Client: How does a binder grip a site made mostly of loops, where greasy side chains lie among polar groups that need hydrogen-bond partners once water is displaced? My target is an ester cyclase from Chloroflexota, and my binder is a nanobody.

Target sequence: MPKIQAVVQQVLAAWNSHDPARVAAHYTEDCRIVDVAIAQPPVGRAGVQRMFEAYYHAFPDLEIKPDVIITEGNRVAVFWTAHATHQGAILNIPPSGKTVTVRGVNYLMLHDGKVCETLTIWDVAAMLRNLGLLPDL

Starting nanobody: QVQLVESGGGLVQAGGSLRLSCTASGRTFSLINMAWFRQAPGKEREFLATVFWATDKTYYMDSVKGRFTISRDKGKNTVYLQMDSLKPEDTAVYYCTALTLGSVFDGYWGQGTQVTVSS

Structure prediction before any mutation:
């Protein structure tokens, strides 16, 4: 089994590659995906590829910096900070040209050196605030 | 979950007007915006206009700016699309969409309402 730290570094490098297929290759074909900003998340490697296609479309300069990495067995928590410029549409939110800085965490479960389960929790409100779209609750 | 129901479509002569409505129900407290799209036969789905729920800020595509007006009634969780000076090329199925904090990248969609503009 590959050393868990090396696998995590390869996944992080892929996240910053702007190559959705390279990202997807680090995930199992049937990877379970949960994201707090997606009500009906896609499934598996194909789903991961579509998600990163959308991310890179909206944010062509996206950079994800790992802040803290915690591991236990085959489970990983990657706390990160993302920086980007909003240059493509996010569904029905037209591009704003504004910069965003958001923080989040990815839980990753590894199987044979690939991600088989991931949960993404991130500061959606911070993104909306940076875009000037923060809702008044 | 959020459910969206459109109404107000129909047949209208060129130069005429229609007002579409879309009501959101369910878990609506975290609405970010509501928007209108359309899809004409043989064409890709086209974004038209959006209104942001907290700020009432609006955006329009150039193809409809000046002819279409998007508005909202927060108390009724309803978005409207007032369509004036209609042209035959506005014939399409019109879809309502909504984004929430839990659904920013996939959104919710209505089933659509047909608008037909005759010459």
């Amino acid at each position: 089994m590959p050393k868990i730290q090396a696998v995590v570094q390869q996944v992080l490098a892929a996240w910053n590659s702007h190559d959705p297929a390279r990202v997807a290759a680090h995930y199992t074909e049937d990877c379970r995906i949960v994201d707090v900003a997606i009500a009906q998340p896609p499934v598996g490697r194909a789903g991961v590829q579509r998600m990163f296609e959308a991310y890179y479309h909206a944010f062509p300069d996206l950079e994800i910096k790992p802040d803290v990495i915690i591991t236990e067995g085959n489970r990983v928590a990657v706390f990160w900070t993302a920086h980007a410029t909003h240059q493509g549409a996010i569904l029905n939110i037209p591009p704003s040209g504004k910069t965003v800085t958001v923080r989040g965490v990815n839980y990753l479960m590894l199987h044979d050196g690939k991600v088989c389960e991931t949960l993404t929790i991130w500061d959606v409100a911070a993104m909306l605030r940076n875009l000037g779209l923060l809702p008044d609750l | 979950q959020v459910q969206l129901v459109e109404s107000g479509g129909g047949l209208v002569q060129a130069g005429g007007s229609l007002r579409l409505s879309c009501t959101a129900s369910g878990r609506t407290f975290s609405l970010i915006n509501m928007a209108w799209f359309r899809q004409a036969p043989g064409k890709e789905r086209e974004f038209l206009a959006t209104v942001f729920w907290a700020t009432d800020k609006t955006y329009y595509m150039d193809s409809v700016k000046g002819r279409f007006t998007i508005s909202r009634d927060k108390g009724k969780n309803t978005v409207y699309l007032q369509m004036d000076s209609l042209k035959p090329e506005d014939t399409a199925v019109y879809y309502c969409t909504a984004l929430t904090l839990g659904s920013v990248f996939d959104g919710y969609w209505g089933q659509g309402t047909q608008v037909t503009v005759s010459s």

Consultant: It has to cover the nonpolar surface without stranding those polar groups. All structures and binding changes here are computed predictions, not observations. Numbering runs sequentially along each chain, with no antibody scheme, and each step is compared with the baseline, the best design so far.

Client: Suppose L99Q were present in the nanobody's CDR3. Would it become a poorer binder?

Consultant: No, a far better one, by prediction. Leucine rests against target L91, N92 and I93. Glutamine keeps those contacts and adds hydrogen bonds to the backbone of target I90 and N92, so its amide probably satisfies polar groups that leucine can only cover. Elsewhere, binder V104 and W109 gain contacts, while binder F37 loses one and F105 loses its backbone bond to target A37. L99Q enters the baseline.

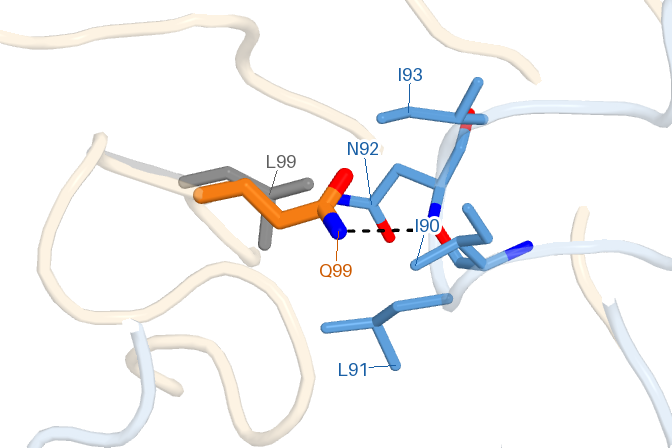
L99Q beside target I90, L91, N92 and I93, with the old side chain gray, the new one orange and target residues blue. Throughout, dashed lines are the polar contacts of just the one model drawn; the description keeps to bonds found in a majority of the models.

Client: What is your verdict on Q99Y with F105I: a help, a hindrance, or neither?

Consultant: A predicted hindrance. Tyrosine touches only target L91 and loses glutamine's backbone bonds. Isoleucine meets target I38 but gives up phenylalanine's contacts with target Y55, I90 and W122. Either loss could matter, and this step cannot separate them. The baseline stays.

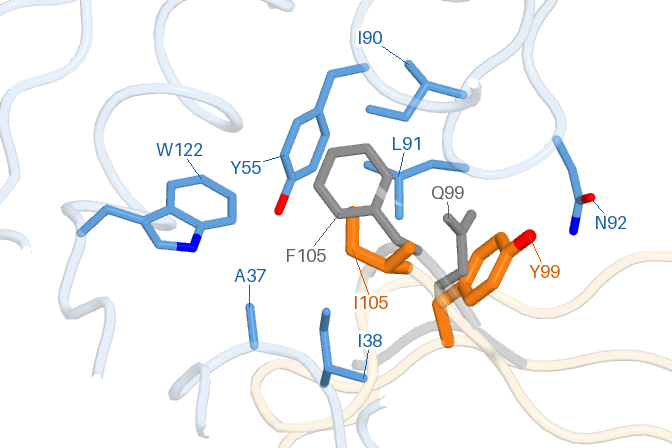
Q99Y and F105I among target I38, Y55, I90, L91, N92 and W122.

Client: Does F52L, in CDR2, bring about stronger binding than the baseline's?

Consultant: No, predicted binding weakens. Phenylalanine spans target I93, P94 and L133, whereas leucine reaches only L133. The broad ring seems to bridge two target loops in a way the smaller side chain cannot, so F52 stays.

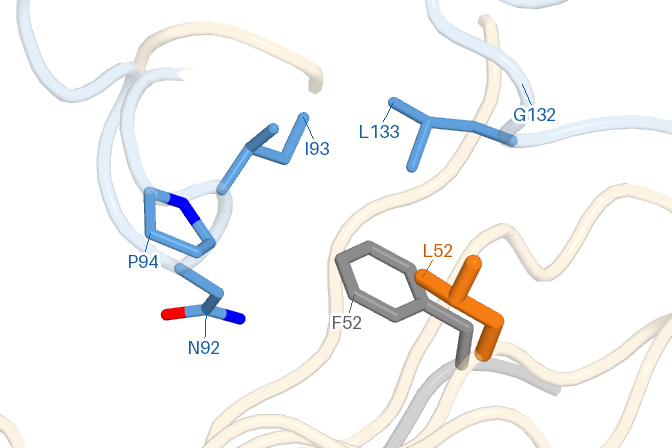
F52L near target I93, P94 and L133.

Client: Suppose F105L were present in CDR3. Would the nanobody bind more poorly?

Consultant: No, it is expected to bind better. Leucine keeps target Y55 and W122, trades I90 for A37 and I38, and restores the backbone hydrogen bond to A37. Binder V104 also shifts from target A37 to V124, and binder D106 gains contact with target A39. A smaller hydrophobic group may let the two backbones settle together. F105L is carried forward.

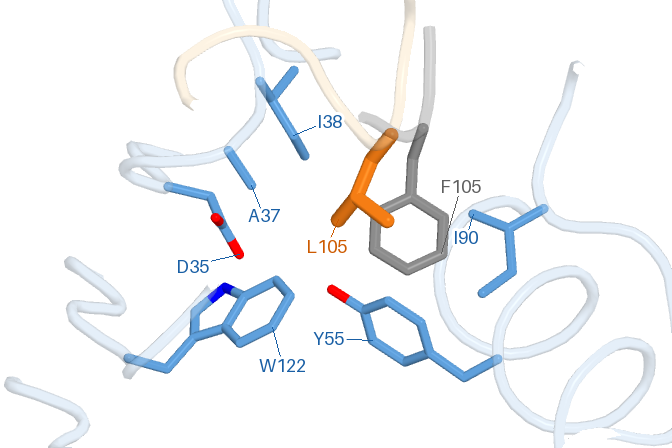
F105L among target A37, I38, Y55, I90 and W122.

Client: Would you call Y59M with D106S a help, a hindrance, or neither?

Consultant: A large hindrance in the predictions. In CDR2, methionine touches target P94 just as tyrosine does. In CDR3, serine keeps target I38 but loses aspartate's contact with A39 and its hydrogen bonds to the backbone of A39 and Q40. That points toward D106S, since a carboxylate is a good partner for backbone NH groups, but neither replacement is tested alone. Both are dropped.

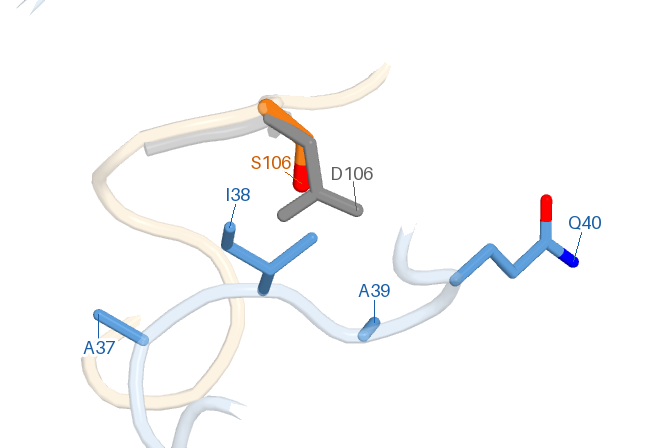
D106S beside target A37, I38, A39 and Q40.

Client: Does Q99T give stronger binding than the baseline?

Consultant: No, modelled binding weakens greatly. Threonine hydrogen-bonds to target N92, but glutamine's backbone bonds and its close fit along target L91 to I93 disappear. The short, branched side chain probably cannot reach as far, so being polar is not enough. Q99 stays.

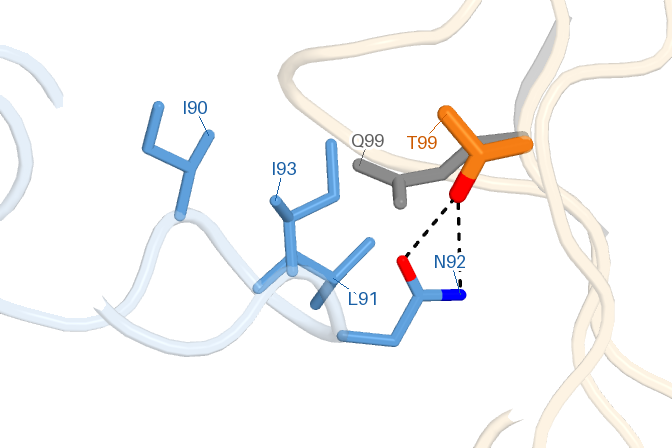
Q99T beside target I90, L91, N92 and I93.

Client: Suppose CDR2 carried A54G. Would that make a poorer binder?

Consultant: No, it is predicted to be about as good as before. Neither alanine nor glycine makes a lasting contact with the target here, which may be why the methyl group is dispensable. The baseline keeps alanine.

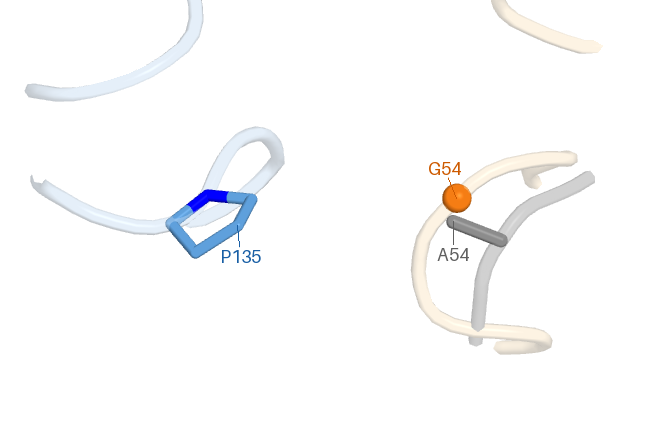
A54G shown with target P135.

Client: Could you give me your verdict on Q99N: help, hindrance, or neither?

Consultant: A large hindrance, as computed. Asparagine offers the same amide on a chain one methylene shorter, yet it loses the backbone bonds and touches only target L91. Binder N33 and A35 also lose their hold on target N92, although binder F37 and F47 now meet it. The amide's reach appears to be decisive, and Q99 is retained.

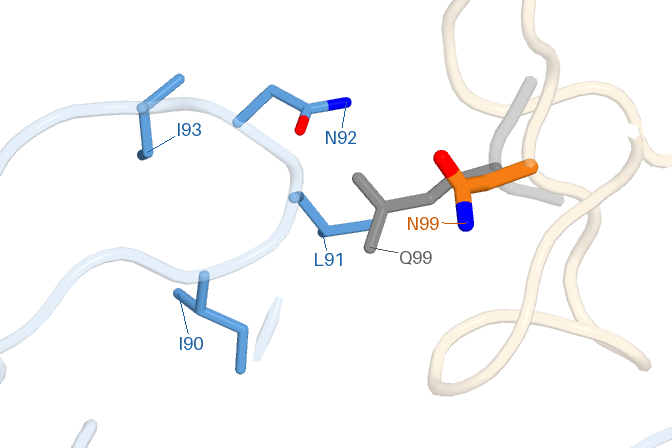
Q99N with target I90, L91, N92 and I93.

Client: Does F52V strengthen binding over the baseline?

Consultant: No, binding is expected to weaken. Like leucine, valine keeps target L133 and loses I93 and P94. Both are hydrophobic, so the missing ingredient is probably the span of the ring. F52 remains.

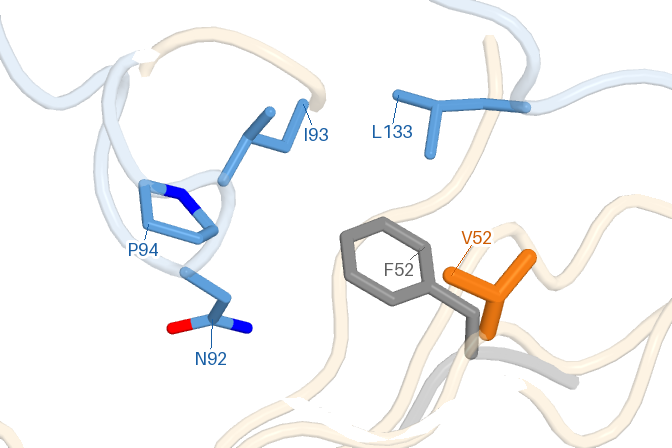
F52V near target N92, I93, P94 and L133.

Client: Suppose G107S were present in CDR3. Would this be a poorer binder?

Consultant: Yes, a far poorer one by prediction. Glycine only grazes target L91, and the serine variant cannot be placed reliably on the target, so its contacts are unknown. Glycine may allow a backbone shape or tight clearance that a side chain disrupts, but that is conjecture. The baseline is unchanged.

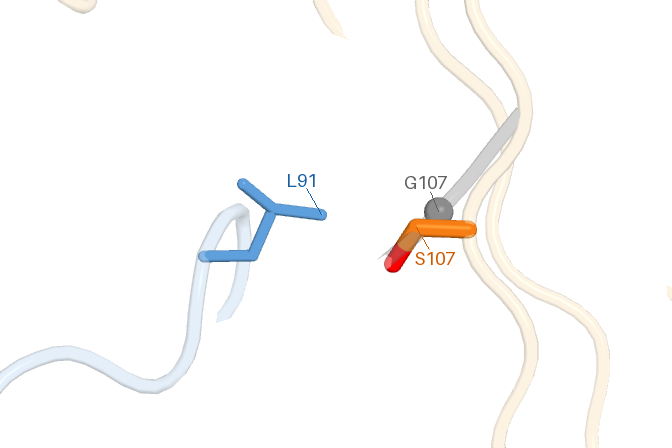
G107S near target L91, with the variant laid onto the earlier design's pose.

Client: And is G107Q a help, a hindrance, or neither?

Consultant: A large predicted hindrance. Again, no trustworthy arrangement emerges to compare with glycine's light touch on target L91, so contacts cannot explain it. That both a short and a long side chain fare badly suggests a need for glycine itself, which stays.

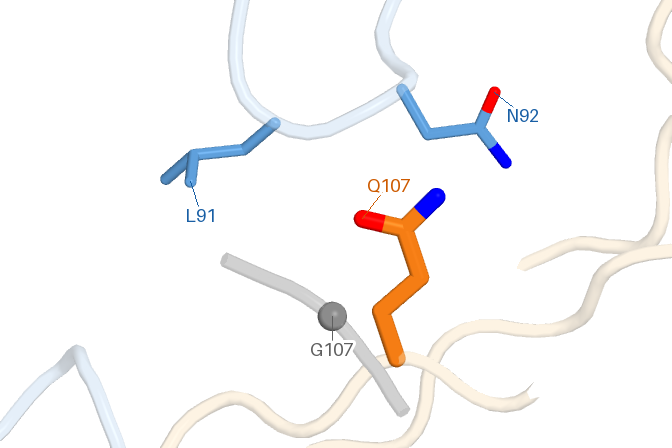
G107Q near target L91 and N92.

Client: Do T55V and Y59I together, both in CDR2, bring about stronger binding?

Consultant: Yes, stronger binding is predicted. Binder T55 has no persistent contact, whereas valine, similar in shape but with a methyl replacing the hydroxyl, lies against target L133, L134 and P135. That nonpolar stretch plausibly suits it. Isoleucine preserves tyrosine's contact with target P94, which binder F47 now also touches. The credit belongs to the pair, and both join the baseline.

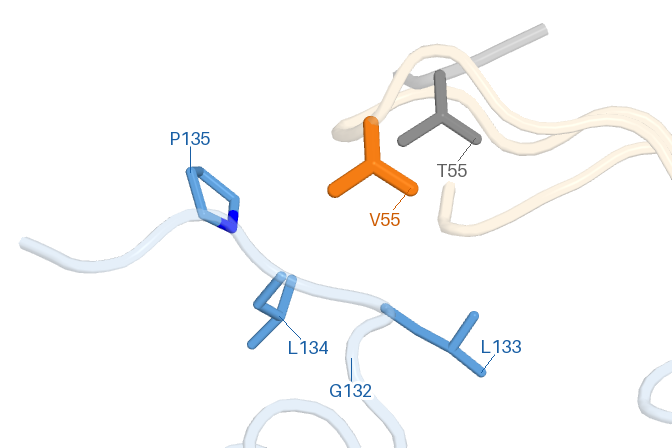
T55V beside target G132, L133, L134 and P135.

Client: Suppose A35P were present in CDR1. Would binding be poorer?

Consultant: Yes, far poorer in the model. Alanine sits against target N92, while proline hardly reaches it. Binder N33 loses its hydrogen bond and contact with that asparagine, and binder T50 loses contact too, though F37 gains it. Proline's rigid ring and missing backbone NH may distort the surroundings. A35 is kept.

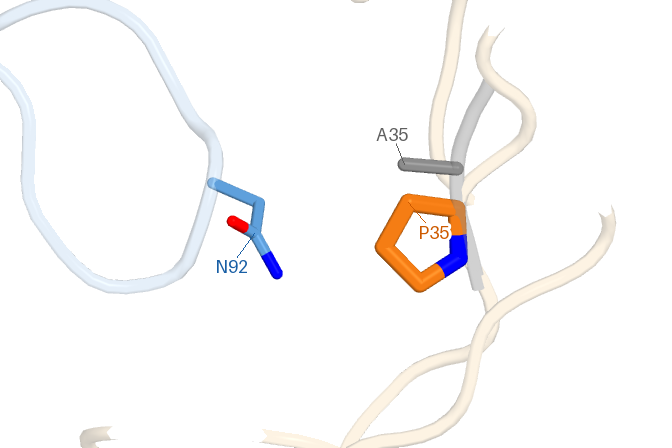
A35P beside target N92.

Client: What is your verdict on Q99N in the present baseline, with V55 and I59 in place?

Consultant: It is again a large predicted hindrance. Glutamine's backbone bonds vanish, asparagine touches only target L91, and binder N33 and A35 let go of target N92. The revised CDR2 evidently does not make up for the shorter reach, so Q99 stays.

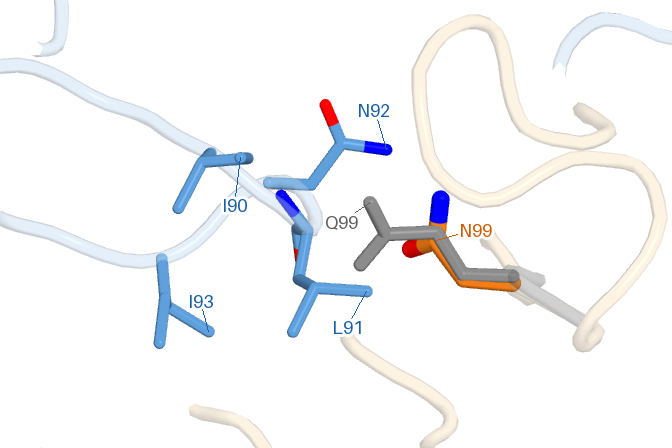
Q99N alongside target I90, L91, N92 and I93.

Client: Does A35L produce stronger binding than the baseline's?

Consultant: No, computed binding weakens sharply. Leucine still touches target N92, but binder N33 and T50 lose their interactions with it while F37 gains contact, as with proline. Both results suggest that alanine's small size lets its neighbors engage that asparagine. The replacement is dropped.

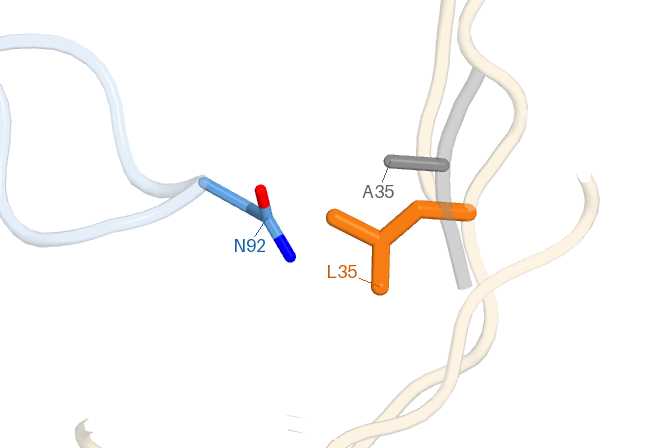
A35L beside target N92.

Client: Which design comes out best overall?

Consultant: The one carrying T55V, Y59I, L99Q and F105L. It is predicted to bind far better than the starting nanobody, and its interface is modelled with confidence.

Final nanobody: QVQLVESGGGLVQAGGSLRLSCTASGRTFSLINMAWFRQAPGKEREFLATVFWAVDKTIYMDSVKGRFTISRDKGKNTVYLQMDSLKPEDTAVYYCTAQTLGSVLDGYWGQGTQVTVSS

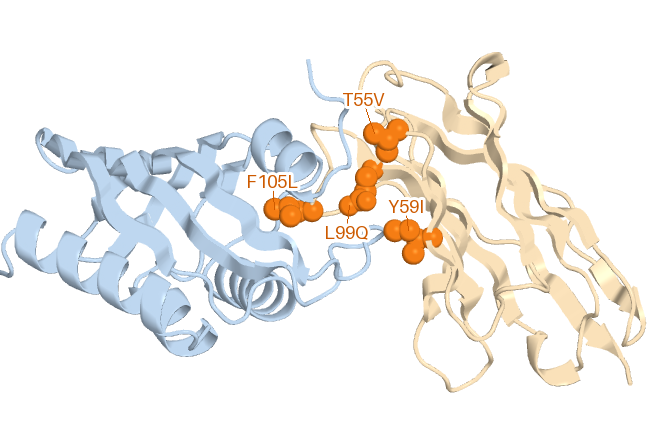
The whole final complex, with the target pale blue, the binder pale orange and side chains that differ from the start as orange spheres.

Client: So what does this target want from a binder?

Consultant: The predictions favor a precise polar fit around the target loop bearing N92. Glutamine at binder position 99 reaches that loop's backbone, binder N33 and T97 hydrogen-bond to N92, and a small alanine at binder position 35 sits alongside. At target A37 to Q40, they favor backbone pairing through binder G102, V104 and L105, with leucine preferred to phenylalanine at 105. Aspartate at binder position 106 is probably worth keeping for its own backbone bonds.

Around those hydrogen bonds, the predictions favor hydrophobic cover: phenylalanine at binder position 52 to bridge target I93 and L133, and the binder pair V55 and I59 against target L133 to P135 and P94, respectively. On the binder, they disfavor shorter polar residues at 99, smaller aliphatic ones at 52, proline or bulk at 35, and adding a side chain to G107.